Student: How does a nanobody grip a surface where charged and polar side chains lie among prolines and a few hydrophobic groups? Burying a polar group costs it its water, so it needs a partner in return. That is the problem on this Rhs element Vgr protein from Cytophagales.

The target is: MEVGPGSTLILSEQAKKKPALYIGPGAQLVVKKGGTLELQPHTKVTIAGQLIVEEGAHFDRSPLAEVQQLGTDKLRAK

The starting nanobody is: QVQLQESGGGLVQAGGSLRLSCAASGSSRRIFSMGWYRQAPGKQREFVAISERDIIEYAGSVKGRFTISRDNAKNTVYLQMNSLEPEDTAVYYCNVQENDREYWGQGTQVTVSA

Computed backbone of the complex, before any changes:
């Protein structure tokens, strides 16, 4: 799964406190150069795989959003 | 790298008003999140207000009395504080989030006397 150049993926709060995004074990989301991932207030994202933010990509995370990392995979910049 | 410059703090009597400003420089794009936190002596830093895109949110203790606004052309965020109470006495910090980086101002003292 990728967020490509010139694209913005906007994630927002979901009902019943469900995550707006779940990256499962062995899966990945790549935010490519010129792409943007935006987490609005009270958004929950659960990462059991990888979230990769390439050089020149943007990760705009509200301080009121919740990012939960599970397992051994981690958020990293490439 | 984002640099923050705060202004507008001071001493005011209860019921009075102050307007805080925080100007951000050093960003090549519009800043995503701009907001205000405060820390009273002996207490943990607490959320006050935030402005993100078209979303504005306030702490319950300041709703109806404080108004956050921003000027995107100047990358500047404001906090209009009305009906001030002694409990609002704190160091107020500007907070900026951009590209998963967090930036804090140096803080400005607001003192509300009875």

Tutor: Every structure and outcome here is computed, and none is measured. We compare each mutant with the parent, the best design so far. Numbering runs sequentially along each chain, without an antibody scheme, and changes are always in the binder.

Student: What does Q97→N + D100→L do in CDR3?

Tutor: It is predicted to be tolerated, with no real gain, so the parent stays. One amide shortens and an acid becomes hydrophobic, but neither the start nor this mutant settles reliably on the target, leaving no contacts to compare.

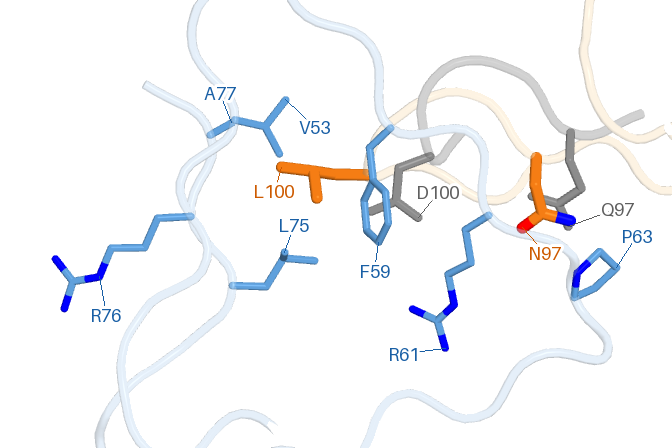
Q97→N + D100→L is shown with target F59, R61 and P63, with old side chains gray, new ones orange and target residues blue. Each close-up shows one of several predicted models, with close polar atoms joined by dashes; the discussion ignores those that don't recur across predictions.

Student: And F32→K + E52→Y?

Tutor: The modelled interface deteriorates. CDR1 trades an aromatic ring for a positive charge, while CDR2 trades an acid for a ring. The binder's placement remains uncertain, so neither change can be singled out.

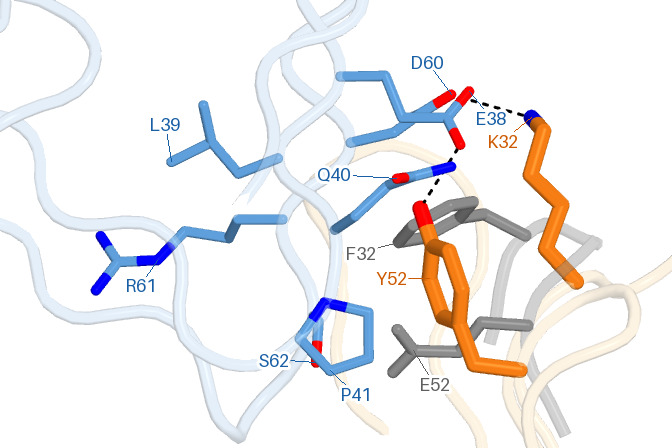
F32→K + E52→Y appears with target E38, P41 and D60.

Student: What about E52→S + R53→D + D100→L?

Tutor: That is predicted to weaken binding. It removes acids from CDR2 and CDR3 and reverses the charge at 53, but no dependable contacts show which matters.

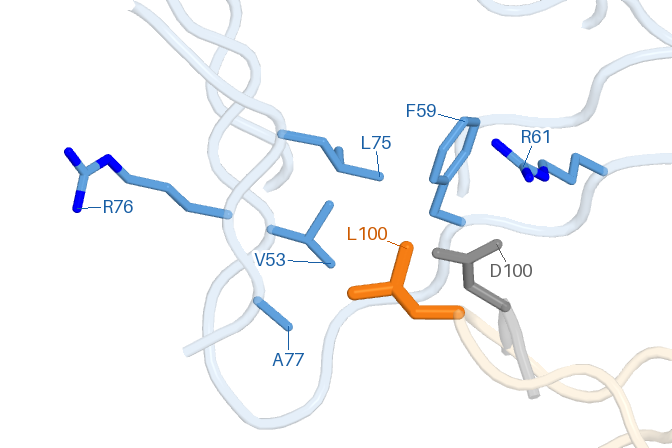
D100→L is shown with target F59, R61 and L75.

Student: What does F32→S do alone?

Tutor: It is predicted to be damaging. Serine offers a small hydroxyl in place of a broad nonpolar ring, so lost packing is plausible, though the pose is too uncertain to confirm it.

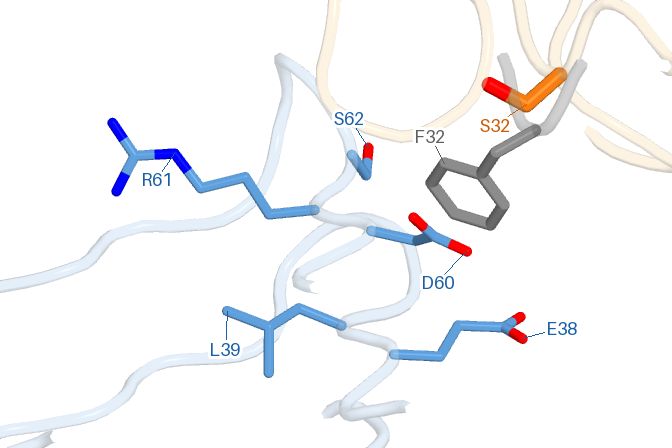
F32→S appears with target E38, D60 and R61.

Student: And E98→D, in CDR3?

Tutor: The modelled interface deteriorates. The charge is preserved and the side chain is just one carbon shorter. No reliable contact explains the result.

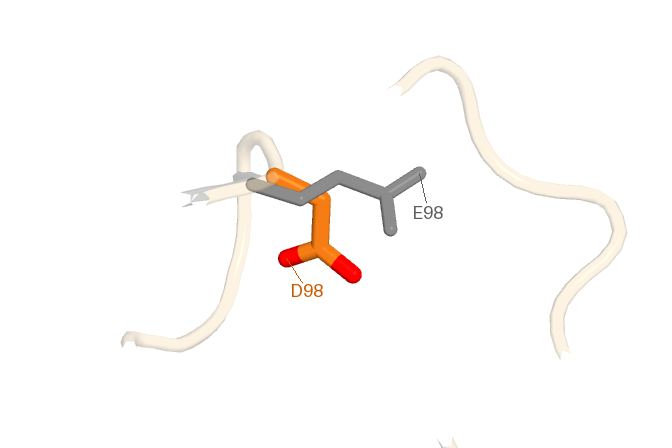
E98→D is shown with the old binder laid onto the new pose and no target residue near enough to draw.

Student: How does F32→L fare?

Tutor: It is predicted to weaken binding. Leucine keeps the position nonpolar, which suggests that hydrophobicity alone cannot replace phenylalanine.

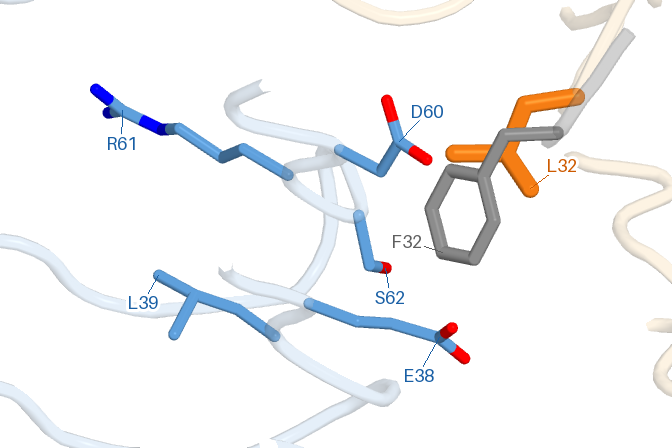
F32→L appears with target E38, D60 and R61.

Student: And F32→I?

Tutor: This too is predicted to be damaging. Isoleucine branches close to the backbone and, like leucine, lacks a flat face. Shape may matter here, although neither mutant has a trustworthy pose.

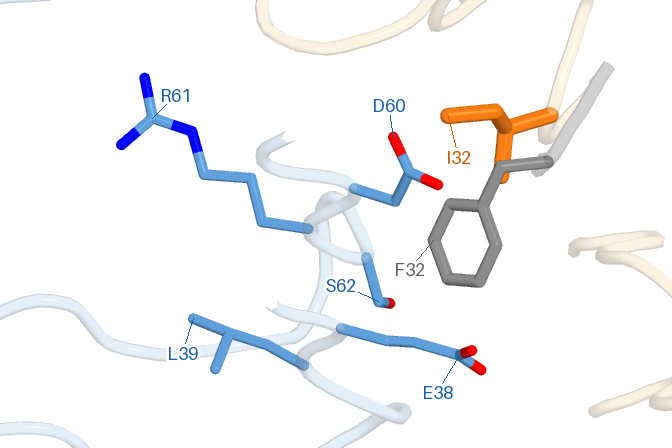
F32→I is shown with target E38, D60 and S62.

Student: What happens with F32→M + E52→P?

Tutor: The modelled interface deteriorates. Methionine is more flexible than the ring it replaces, and proline constrains the CDR2 backbone while removing an acid. Either could be responsible.

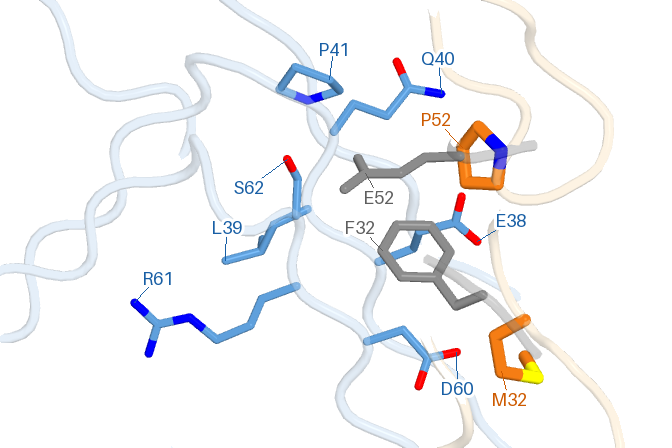
F32→M + E52→P appears with target E38, P41 and S62.

Student: And I50→P + I55→F, both in CDR2?

Tutor: The pair is predicted to weaken binding. Proline removes a backbone hydrogen-bond donor and phenylalanine adds bulk. That might distort CDR2, but there are no firm contacts to judge by.

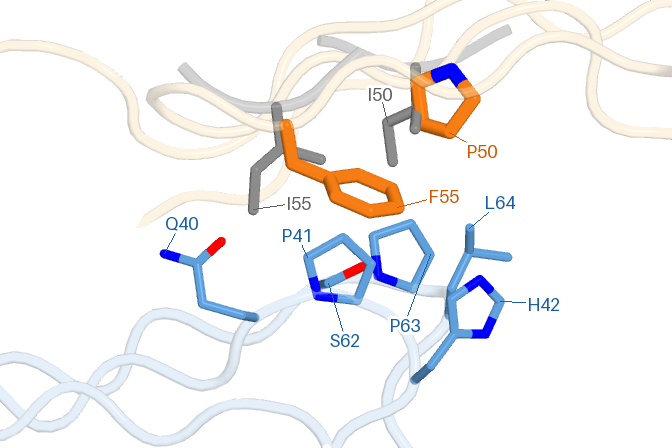
I50→P + I55→F is shown with target Q40, P41 and P63.

Student: What about E52→D + D100→G?

Tutor: It is predicted to be damaging. The CDR2 acid loses reach and glycine may loosen CDR3, though the complex is again too uncertain to supply a cause.

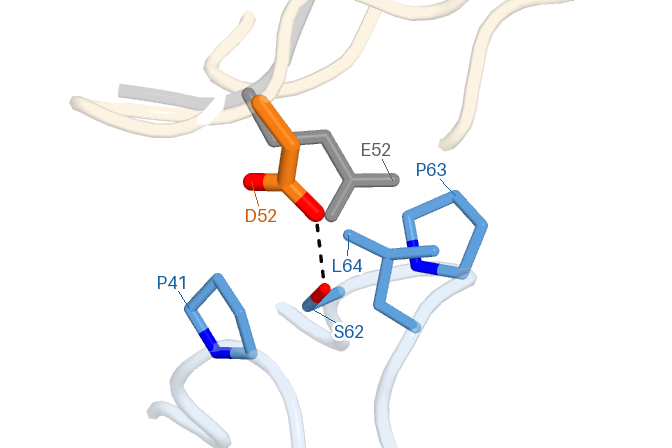
E52→D appears with target P41, S62 and P63, with the old binder laid onto the new pose.

Student: And S33→N + I50→V + N95→D, one in each CDR?

Tutor: The modelled interface deteriorates, so the starting design is still the parent. Position 33 grows, 50 shrinks and 95 gains a charge, with no settled pose to separate their effects.

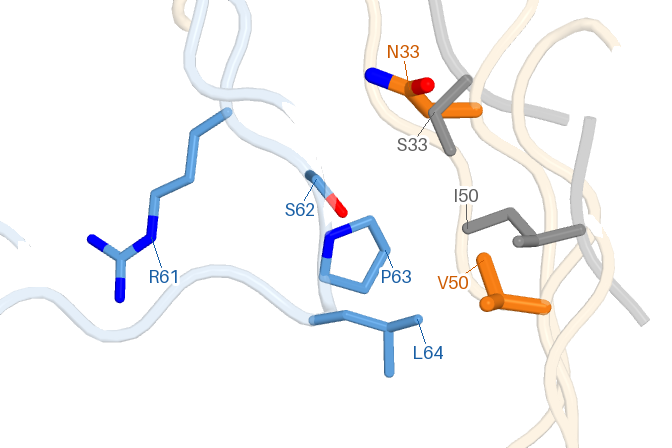
S33→N + I50→V is shown with target S62, P63 and L64.

Student: What does S28→D + Q97→N + D100→N do?

Tutor: The modelled interface improves greatly, and this mutant becomes the parent. The binder now takes a defined position. Its N97 rests against target P63, while its N100 lies against target F59 and forms a backbone-to-backbone hydrogen bond with it. D28, in CDR1, makes no consistent target contact.

Backbone pairing suits F59, which lies in a strand, and a neutral amide at 100 may be easier to bury there than an acid. Still, no change is isolated. Q97→N brings no gain in the earlier mutant with leucine at 100, so the credit belongs to the combination.

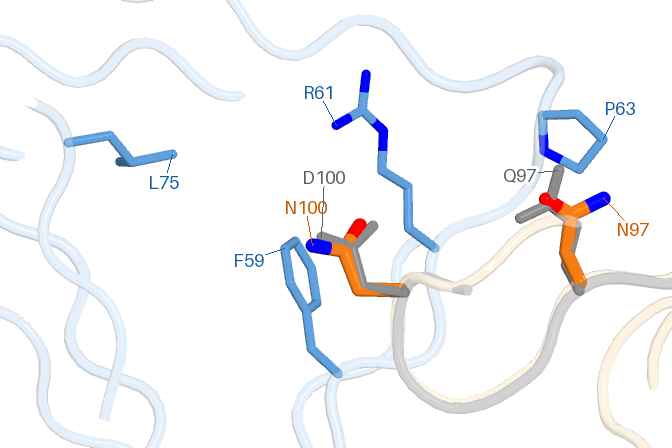
Q97→N + D100→N appears with target F59, R61 and P63.

Student: From that parent, what about S33→A + I55→R?

Tutor: It is predicted to weaken binding. Binder position 33, in CDR1, only grazes target P63 either way, and R55 lies against target Q40 and P41 as isoleucine does. The losses are elsewhere: binder I50 leaves target L64, and binder N99 loses its backbone hydrogen bond to target D60. The long, charged arginine may shift how the loops sit.

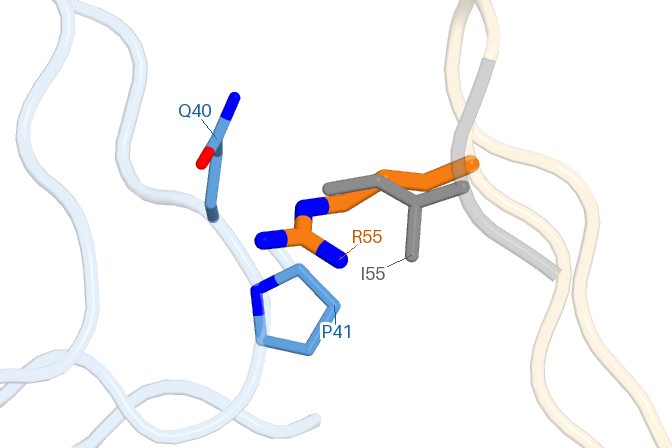
I55→R is shown with target Q40 and P41.

Student: And F32→W + S33→N + E57→L?

Tutor: The modelled interface deteriorates sharply, and the pose becomes unreliable. In the parent, F32 lies across target E38, D60, R61 and S62, while E57 in CDR2 touches and hydrogen-bonds to target H42. Leucine's side chain cannot make that bond, tryptophan may be too large, and asparagine may crowd target P63. Their shares of the loss are unknown.

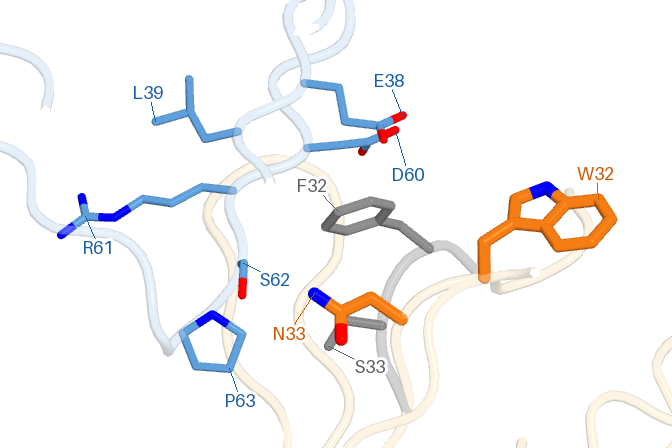
F32→W + S33→N is laid onto the parent's pose, with target E38, D60, R61 and P63.

Student: How about F32→K + I55→S + N97→S?

Tutor: That is predicted to be severely damaging, with no clear placement left. Lysine replaces the ring beside target R61, where its charge may be unwelcome despite the nearby acids. The serines offer less surface to cover target P41 and P63, so packing could suffer in every CDR at once.

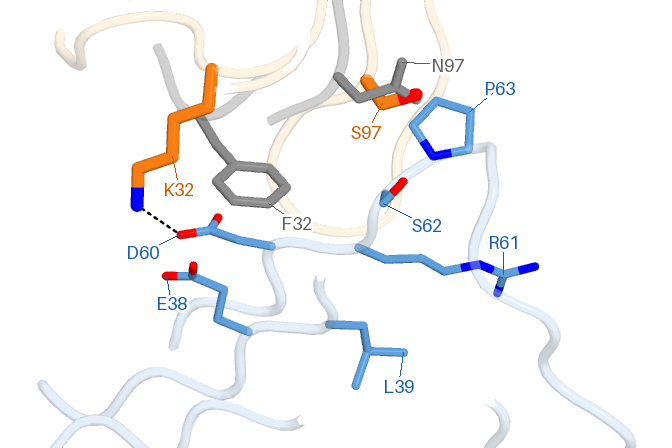
F32→K + N97→S appears with target D60, R61 and P63.

Student: What does S33→A + I55→V give?

Tutor: It is predicted to be advantageous, and both changes are carried forward. A33 has no lasting target contact, and the smaller V55 still covers target Q40 and P41. Target D60 switches its salt bridge from binder R29 to binder R53. Meanwhile, binder F32 loses touch with target S62, and binder I50 with target L64.

The earlier arginine mutant also carries A33, so in that background the predictions prefer valine to arginine at 55. Perhaps a compact side chain lets CDR2 settle differently. Both mutants lose the I50 contact, so that loss cannot explain their opposite outcomes.

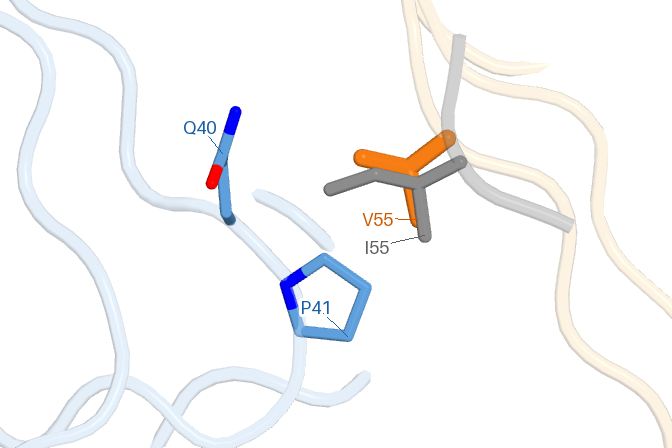
I55→V is shown with target Q40 and P41.

Student: And F32→N + E57→S + N99→H?

Tutor: This is predicted to weaken binding greatly, and no dependable pose survives. The parent's N99, in CDR3, touches target H58 and hydrogen-bonds to the backbone of target F59, a geometry histidine may not reproduce. Serine at 57 probably falls short of target H42, and asparagine at 32 lacks the ring that covers target E38, D60 and R61. Any of these could contribute.

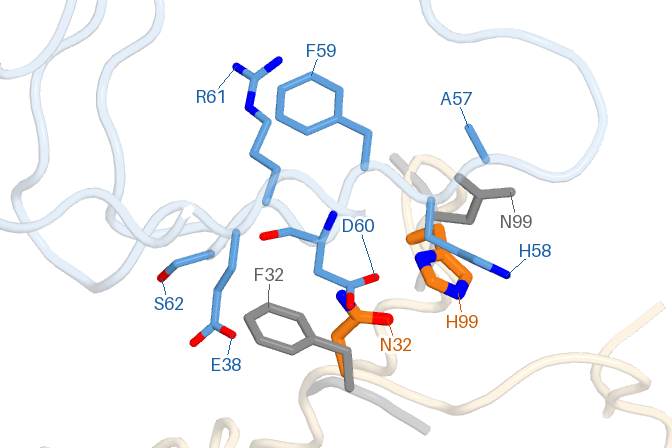
F32→N + N99→H is laid onto the parent's pose, with target E38, H58, F59 and D60.

Student: What about D54→S, in CDR2?

Tutor: It is predicted to strengthen binding, and the mutant becomes the parent. D54 has no regular partner on the target, whereas S54 hydrogen-bonds to target Q40. Because this change comes alone, it earns the credit. The new bond is a likely reason, and removing a negative charge near target E38 may also help.

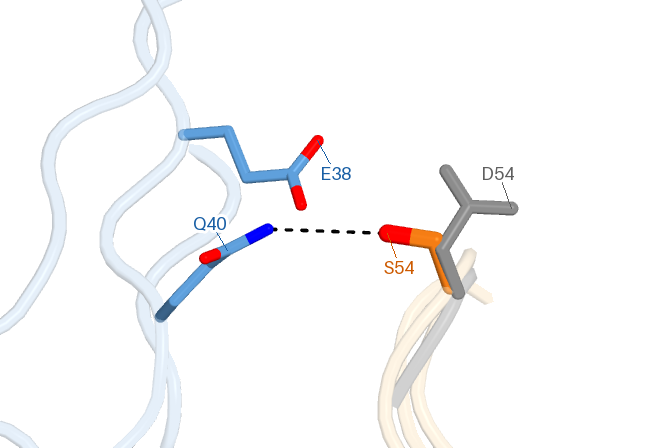
D54→S appears with target E38 and Q40.

Student: And F32→G + R53→L?

Tutor: The modelled interface deteriorates badly, and the binder's position is no longer defined. The parent's R53 lies against target E38 and forms salt bridges with target E38 and D60, which leucine cannot do. Glycine removes the ring that covers those same acids and target R61. Both changes strip partners from one patch, which probably explains the size of the loss.

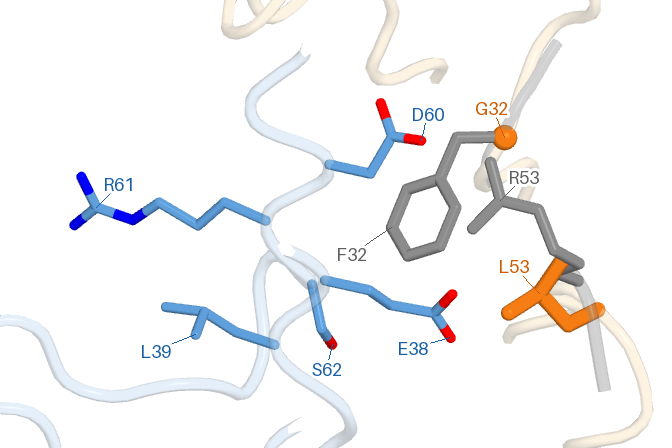
F32→G + R53→L is laid onto the parent's pose, with target E38, D60 and R61.

Student: Which design is best overall?

Tutor: The one carrying S28→D + S33→A + D54→S + I55→V + Q97→N + D100→N. Its modelled interface improves greatly on the start, though confidence in that interface is only moderate.

Its sequence is: QVQLQESGGGLVQAGGSLRLSCAASGSDRRIFAMGWYRQAPGKQREFVAISERSVIEYAGSVKGRFTISRDNAKNTVYLQMNSLEPEDTAVYYCNVNENNREYWGQGTQVTVSA

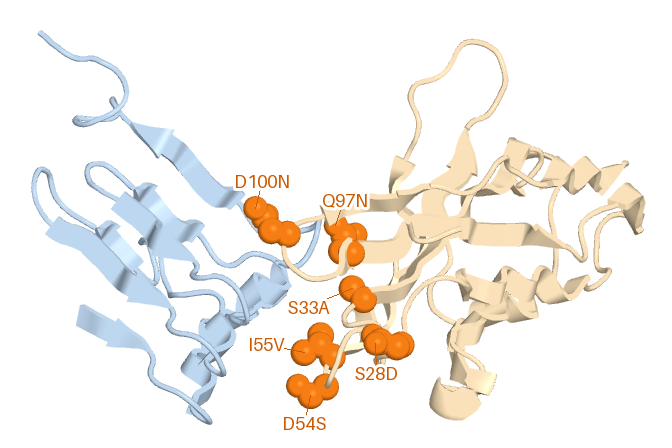
The final complex has the target in pale blue and the binder in pale orange, with side chains that differ from the start as orange spheres.

Student: So what does this target want from a binder?

Tutor: The predictions favor phenylalanine at binder position 32, spread over target E38, D60 and R61, with arginine at 53 to pair with the acids. Charged side chains have carbon stems that a ring can cover while their tips find partners or water.

Around that patch, they favor hydrogen-bonding side chains: binder R29 to target H58, E52 to target S62, S54 to target Q40 and E57 to target H42. In CDR3 they favor asparagines, with N99 and N100 bonding to the backbone of target F59 and N97 resting on target P63. Nonpolar groups cover the target's loops, with compact V55 on target Q40 and P41, I50 on target P63 and framework F47 on target L64.

They disfavor replacing F32, since serine, leucine and isoleucine each fare worse alone, as does every combination that alters it. Arginine at 55 is best avoided, and so is losing E52, R53, E57 or N99, although that evidence comes only from combined changes. Acids near the target's own acids deserve caution, but binder E98 remains close to target D60, and shortening it in the starting design is predicted to be damaging. Overall, the predictions favor a flat ring beside a positive charge, surrounded by compact packing and well-matched polar groups.